Student: Which surface does this 73-residue minibinder cover on its target, the prolyl 3,4-dihydroxylase TPA1/OFD1 N-terminal domain-containing protein from Mitsuaria sp. TWR114?

Target: MRWMADDAFLSRMRELSGDPEINGVFAQATMYSRGNFLTTHDDHVDREDRRIAYVINLTPRWRPDWGGMLHFTAEDGSVLDTFFPHFNSMSLFTVPQRHFVSYVPPFAMAERQAITGWLIAA

Starting binder: MQKYLKVEMRRKKSGEFRIDIDFRELTKEEAIAELEAVEGHGQIDPYGYIYRLFIVPADMSFDELVKLLKTVR

This is the structural model for those sequences.
Amino acid sequence: MRWMADDAFLSRMRELSGDPEINGVFAQATMYSRGNFLTTHDDHVDREDRRIAYVINLTPRWRPDWGGMLHFTAEDGSVLDTFFPHFNSMSLFTVPQRHFVSYVPPFAMAERQAITGWLIAA
Amino acid sequence: MQKYLKVEMRRKKSGEFRIDIDFRELTKEEAIAELEAVEGHGQIDPYGYIYRLFIVPADMSFDELVKLLKTVR
């Protein structure tokens, strides 16, 4: 997925967000296995100027009762959205937004694999 | 045969958004079913997000898709 560092991609993301300061991308491979979770956070980090988060889903087959889903929450704790990790899908969202990754229970039969990261203003 | 992609967007007036692009290709019949089943298209929720569903040609370039999503708001 190297096209994400391409100037054309960054230019499109600046247009989409209205954020002219976006000038880079950070990427990492992520995997949620049985027992994994991530508690509520919003991706804001003082040392990194994260503007857009992305997830490119690579797990061939997933089930909702295997957890590992991205759940967006309001300040009052209400769940606003859930992104199901469909194989060959891409999720994009502006930073900051509160979210968590649900617990992957012991009976899950796969690992949720993705390329994830941020578009940044460095 | 023309194939389609499903794209969902939730956006506030402030510019905050969530977008989900499903690259699983849909037949024309599946695309019509998505359009017929959708609820809440164009409606604002209590938190200020407006939901929109887009069904686009699967061969639409990423550039074209971004332009479409930008122009809606």

Tutor: It covers the edge of a sheet and a neighbouring helix. The binder's second strand and the following loop form backbone hydrogen bonds with target N88, M90, L92 and T94, while its second helix lies against target R12, E15 and L16. All structures and outcomes here are computed, and none is measured.

Student: The first trial is L69V. Does it make a stronger or weaker binder than the starting design?

Tutor: A weaker one, as predicted. In the binder's second helix, L69 only grazes target L16, whereas valine packs against it, so the contacts do not explain the loss. Valine's lower helix propensity may matter. Leucine stays.

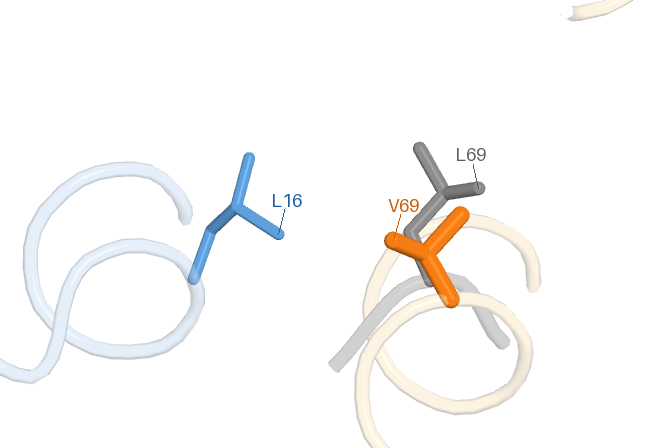
L69V beside target L16, with the old side chain gray, the new one orange and target residues blue. These views use one predicted model apiece and draw its polar contacts as dashes; the text goes by what most predictions agree on, which may be fewer bonds.

Student: With D20T, does the binder hold on as well as before?

Tutor: Yes, and even better in the prediction, making this the best design so far. Threonine keeps the second strand's hydrogen bond to target S91, though it gives up aspartate's contact with target F83. It plausibly helps by suiting a strand and removing a charge beside an aromatic ring.

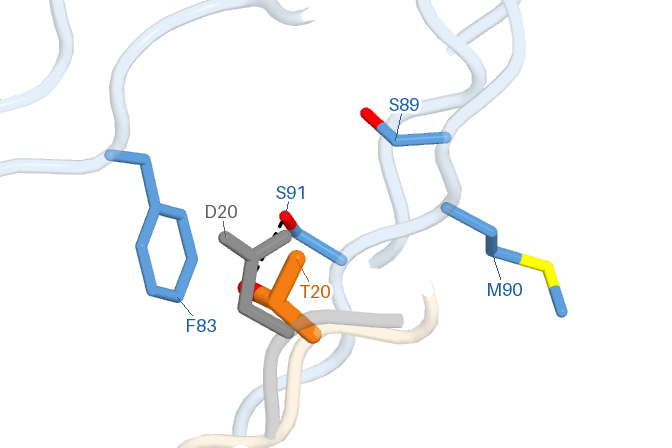
D20T with target F83, S89, M90 and S91.

Student: Does F17N hurt or help, compared with that design?

Tutor: It is predicted to hurt badly and is dropped. Binder F17, on the same strand, nestles among target L16, S17, I52, F93 and T94. Asparagine retains the hydrogen bonds to target T94 and Q97 but none of the packing, suggesting that this largely hydrophobic pocket needs filling.

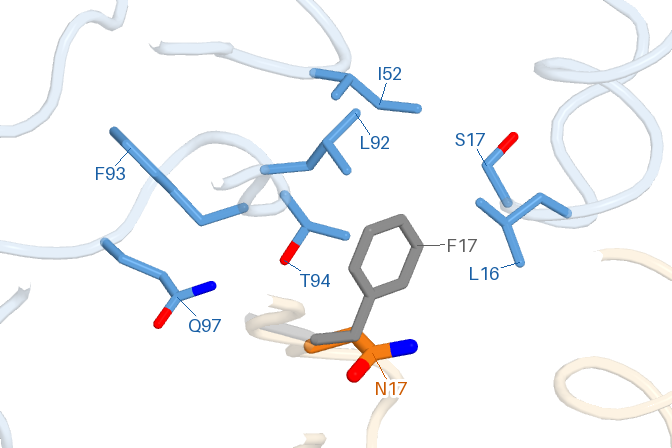
F17N with target L16, S17, I52, F93, T94 and Q97.

Student: Would F23M with V66A improve, impair or maintain binding?

Tutor: The pair likely impairs it severely, and neither substitution is kept. In the loop after the second strand, methionine holds on to target N88 but loses the ring's contacts with target S89 and M90. In the helix, alanine still reaches target R12 but not L16. Either loss of packing could be responsible.

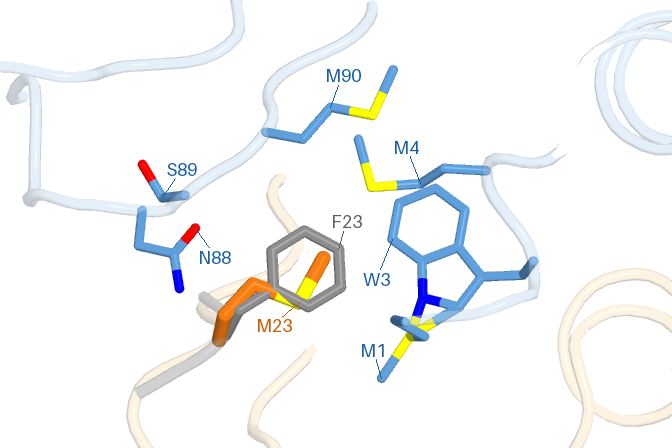
F23M with target N88, S89 and M90.

Student: Are F17V and D63S tolerated together without loss of affinity?

Tutor: No, predicted affinity falls, so both are discarded. Valine keeps the backbone pairing but packs only against target T94. In the helix, serine trades the salt bridge to target R12 for a hydrogen bond to target E15. A poorly filled pocket and a lost charge pair could both contribute.

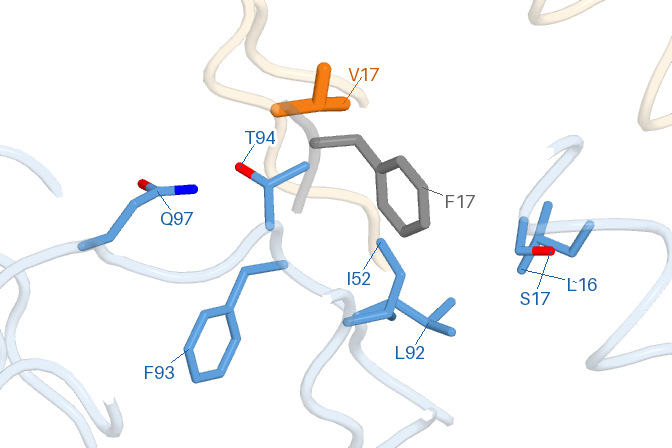
F17V with target L16, S17, I52, F93 and T94.

Student: With R18W and K70N, is binding tightened or loosened?

Tutor: Loosened, by the look of the prediction, and neither is retained. Binder R18 lies across target F72, F83 and F93 and forms a salt bridge with target D81. Tryptophan keeps the aromatic contacts and adds target L80, but loses that bridge. Asparagine in the helix likewise gives up a salt bridge to target E15, bonding to its backbone instead. The new contacts apparently fail to compensate.

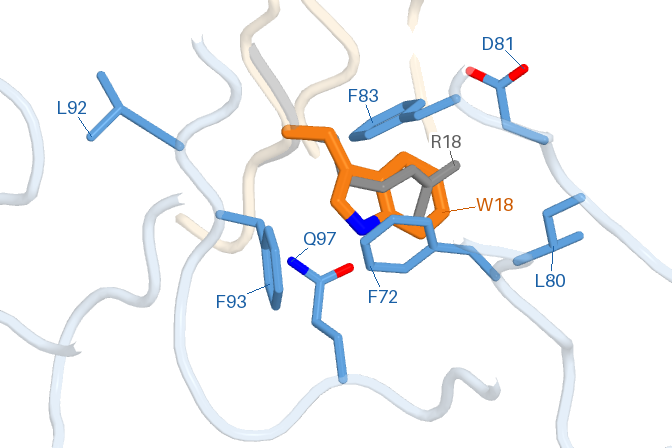
R18W with target F72, L80, D81, F83 and F93.

Student: Do R11W and Y49R give a stronger or weaker binder?

Tutor: Neither; predicted binding is about equivalent, and the best design so far stands. On the first strand, tryptophan loses R11's hydrogen bond to the backbone of target L16, but binder R73 picks up such a bond. On the fourth strand, arginine packs against target L80, which tyrosine only brushes. The gains and losses may cancel.

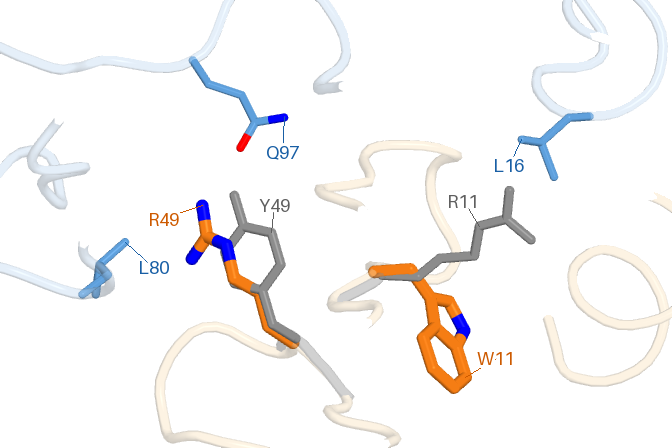
Y49R and R11W with target L16, L80 and Q97.

Student: Does the binder hold on as well with F17T and I19N?

Tutor: No, it is predicted to hold far less well, and both are dropped. The variant has no reliable bound arrangement from which to read contacts. Both substitutions put polar side chains on the pairing strand where hydrophobic ones face the patch around target L16 and L92, a likely cause.

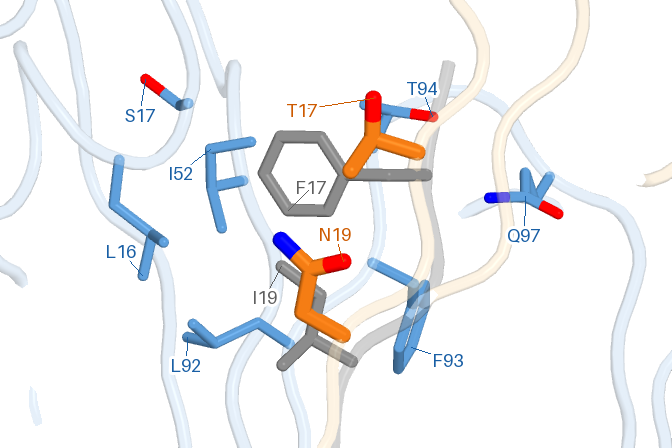
F17T and I19N with target L16, I52, L92, F93 and T94.

Student: Do F23W and D63N hurt or help?

Tutor: Neither, in the prediction, so they are not adopted. Tryptophan preserves the loop's contacts with target N88, S89 and M90, suggesting that another large aromatic fits. Asparagine replaces the salt bridge to target R12 with a hydrogen bond, so that charge pair seems dispensable in this combination.

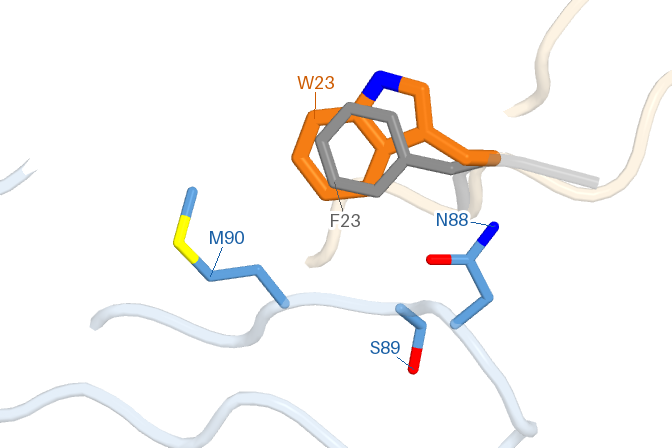
F23W with target N88, S89 and M90.

Student: What is your estimate for F17L with F23H?

Tutor: They likely impair binding greatly and are left behind. Leucine keeps the backbone bonds but loses the pocket packing, despite being hydrophobic. Histidine adds a hydrogen bond to the backbone of target N88 while losing target S89 and M90. Ring size and shape may matter at both sites, but their effects cannot be separated here.

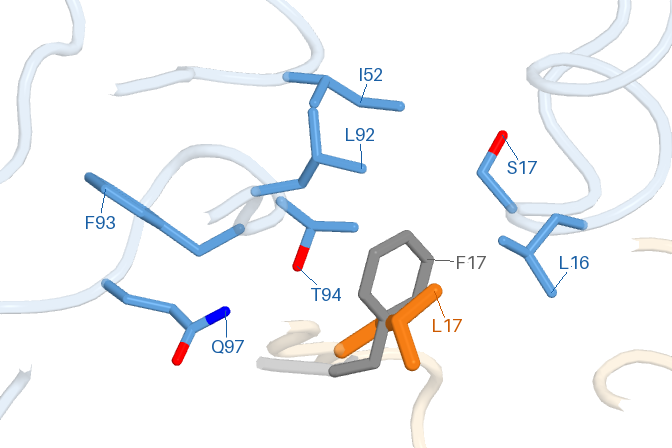
F17L with target L16, S17, I52, F93 and T94.

Student: Is affinity preserved with E16K and F62M?

Tutor: Yes, and predicted affinity even improves, so both enter the best design so far. On the second strand, lysine exchanges glutamate's contact with target Q97 for a hydrogen bond to the backbone of target P96, whose carbonyl suits an amine donor. In the helix, flexible methionine keeps target F9 and R12, loses M13 and reaches W3. Either substitution could account for the gain.

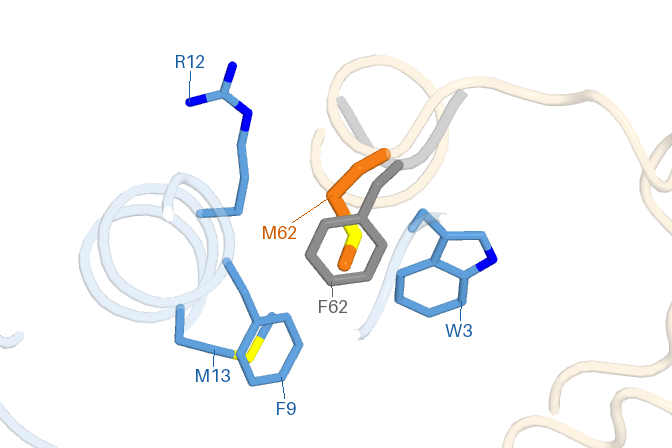
F62M with target W3, F9, R12 and M13.

Student: Do I19F and D63E tighten or loosen binding?

Tutor: Seemingly neither, as modelled, and they are not carried forward. Phenylalanine keeps the pairing and packing with target L92 and also reaches target L16. Glutamate still rests against target R12 but loses the salt bridge, while escaping the nearby negative charge of target E15. These effects may offset one another.

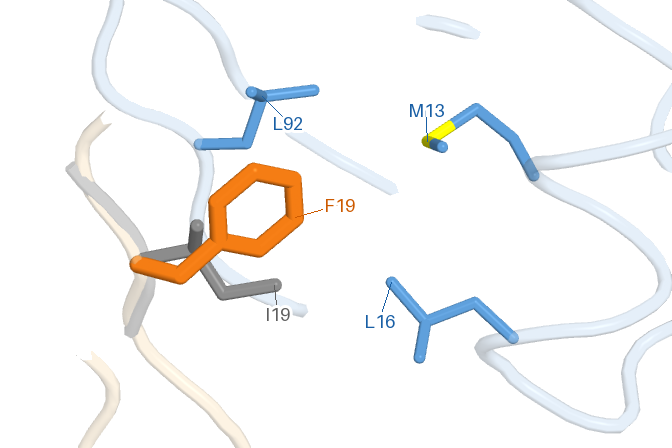
I19F with target M13, L16 and L92.

Student: Is the variant with H41N and Y49W a stronger or weaker binder?

Tutor: A stronger one by prediction, and it becomes the best design so far. Binder position 41 lies in a loop with no lasting target contact before or after. At binder position 49, the broader tryptophan ring packs against target Q97, which tyrosine only skims. That is a plausible source of the gain, though an indirect effect of H41N remains possible.

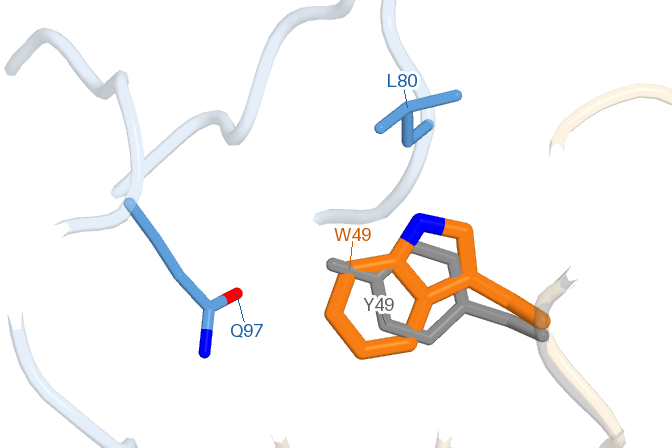
Y49W with target L80 and Q97.

Student: With G15A and R18I, does it still hold on as well?

Tutor: No, the predicted hold weakens, and both are set aside. Alanine on the second strand, like glycine, has only marginal contact with target T94. Isoleucine still packs against the target's aromatic cluster but loses the salt bridge to target D81 and the hydrogen bond to target Q97. Binder K16 also loses its bond to target P96. The missing polar interactions probably matter.

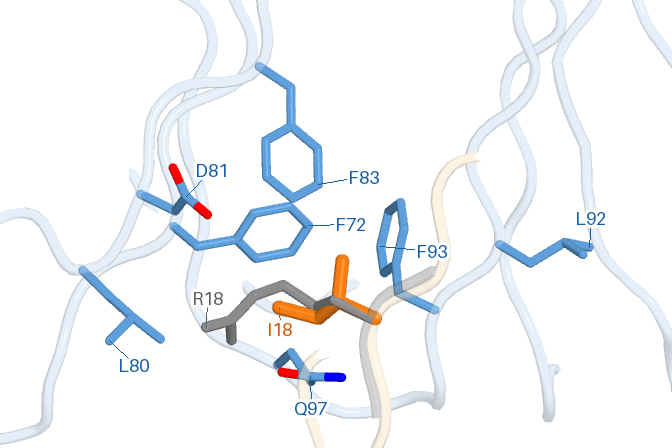
R18I with target F72, D81, F83, F93 and Q97.

Student: Do I21G and D22P help or hurt?

Tutor: They are predicted to hurt greatly and are not kept. No trustworthy placement on the target emerges. Binder I21 normally pairs its backbone with target M90, while D22 lightly brushes target H86 through S89. Glycine adds flexibility, and proline restricts the backbone and lacks an amide hydrogen, so either could disrupt the strand.

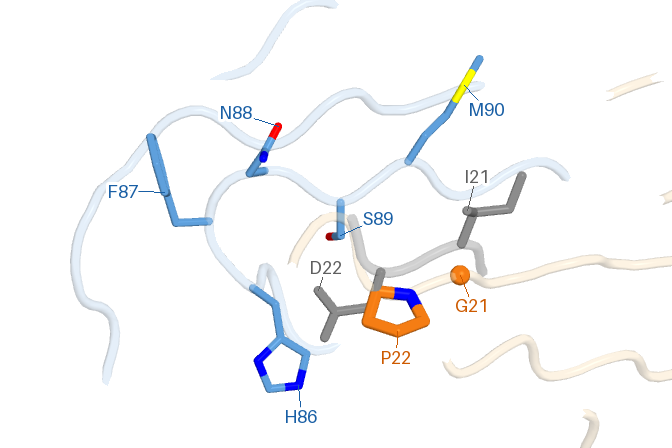
D22P and I21G, laid onto the earlier design's pose, with target H86, F87, N88, S89 and M90.

Student: Would R18F improve, impair or maintain binding?

Tutor: It likely impairs it, so arginine stays. Phenylalanine packs against target F72, F83, F93 and Q97, but makes neither the salt bridge to target D81 nor the hydrogen bond to Q97. Because this substitution comes alone, it is the clearest sign that packing cannot replace arginine's charged tip.

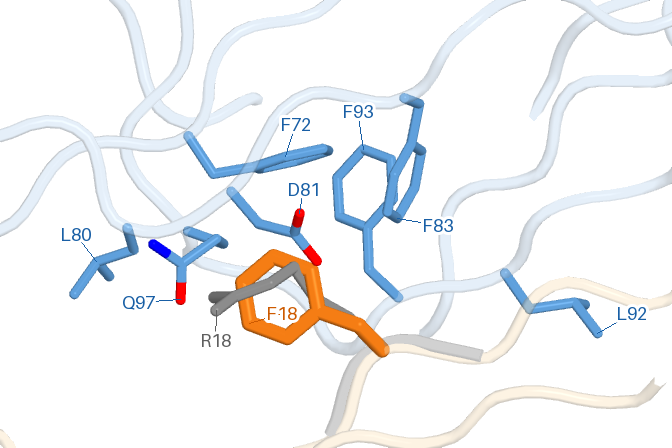
R18F with target F72, D81, F83, F93 and Q97.

Student: Are R18E and F23M tolerated without loss of affinity?

Tutor: No, computed affinity drops, and neither is adopted. Glutamate keeps the aromatic contacts but loses target Q97 and puts a negative charge beside target D81. Methionine matches phenylalanine's contacts, which in this design involve only target N88. Charge reversal is the likelier cause, though it is not isolated.

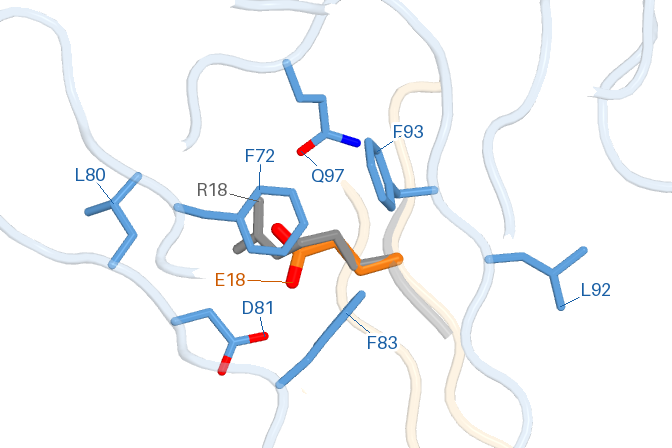
R18E with target F72, D81, F83, F93 and Q97.

Student: Which design is best overall?

Tutor: The one carrying E16K, D20T, H41N, Y49W and F62M. It is predicted to bind far better than the start, with a confidently modelled interface.

Final binder: MQKYLKVEMRRKKSGKFRITIDFRELTKEEAIAELEAVEGNGQIDPYGWIYRLFIVPADMSMDELVKLLKTVR

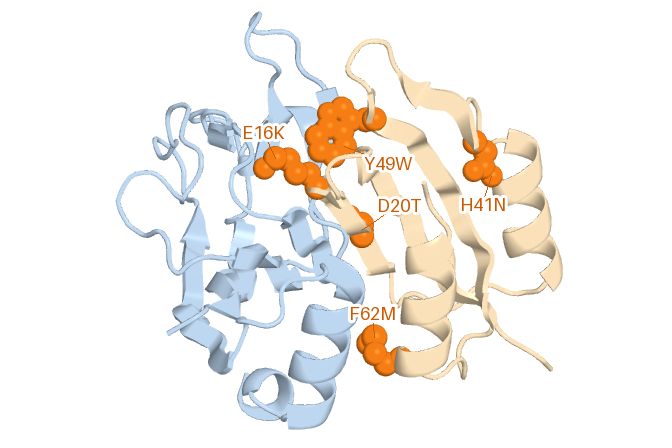
The whole final complex, with the target pale blue, the binder pale orange and side chains that differ from the start as orange spheres.

Student: What does this target want from a binder?

Tutor: The predictions favor an intact strand paired along target M90, L92 and T94. On it they favor phenylalanine at binder position 17, facing target L16, and arginine at 18, spanning the target's aromatic cluster to reach D81. Binder position 19 suits a hydrophobic side chain, 20 suits threonine, and 23 accommodates a large aromatic.

Around that strand, they favor binder K16 with M62, and W49 with N41, each supported only as a pair. The helix does best retaining L69, and V66 and K70 keep it in contact with target L16 and E15. Binder position 63 appears more forgiving. Binder R10 and Y47 also contact the target but are untested.

The predictions argue against smaller or polar residues at binder position 17, neutral or acidic replacements at 18, and glycine with proline in the pairing strand.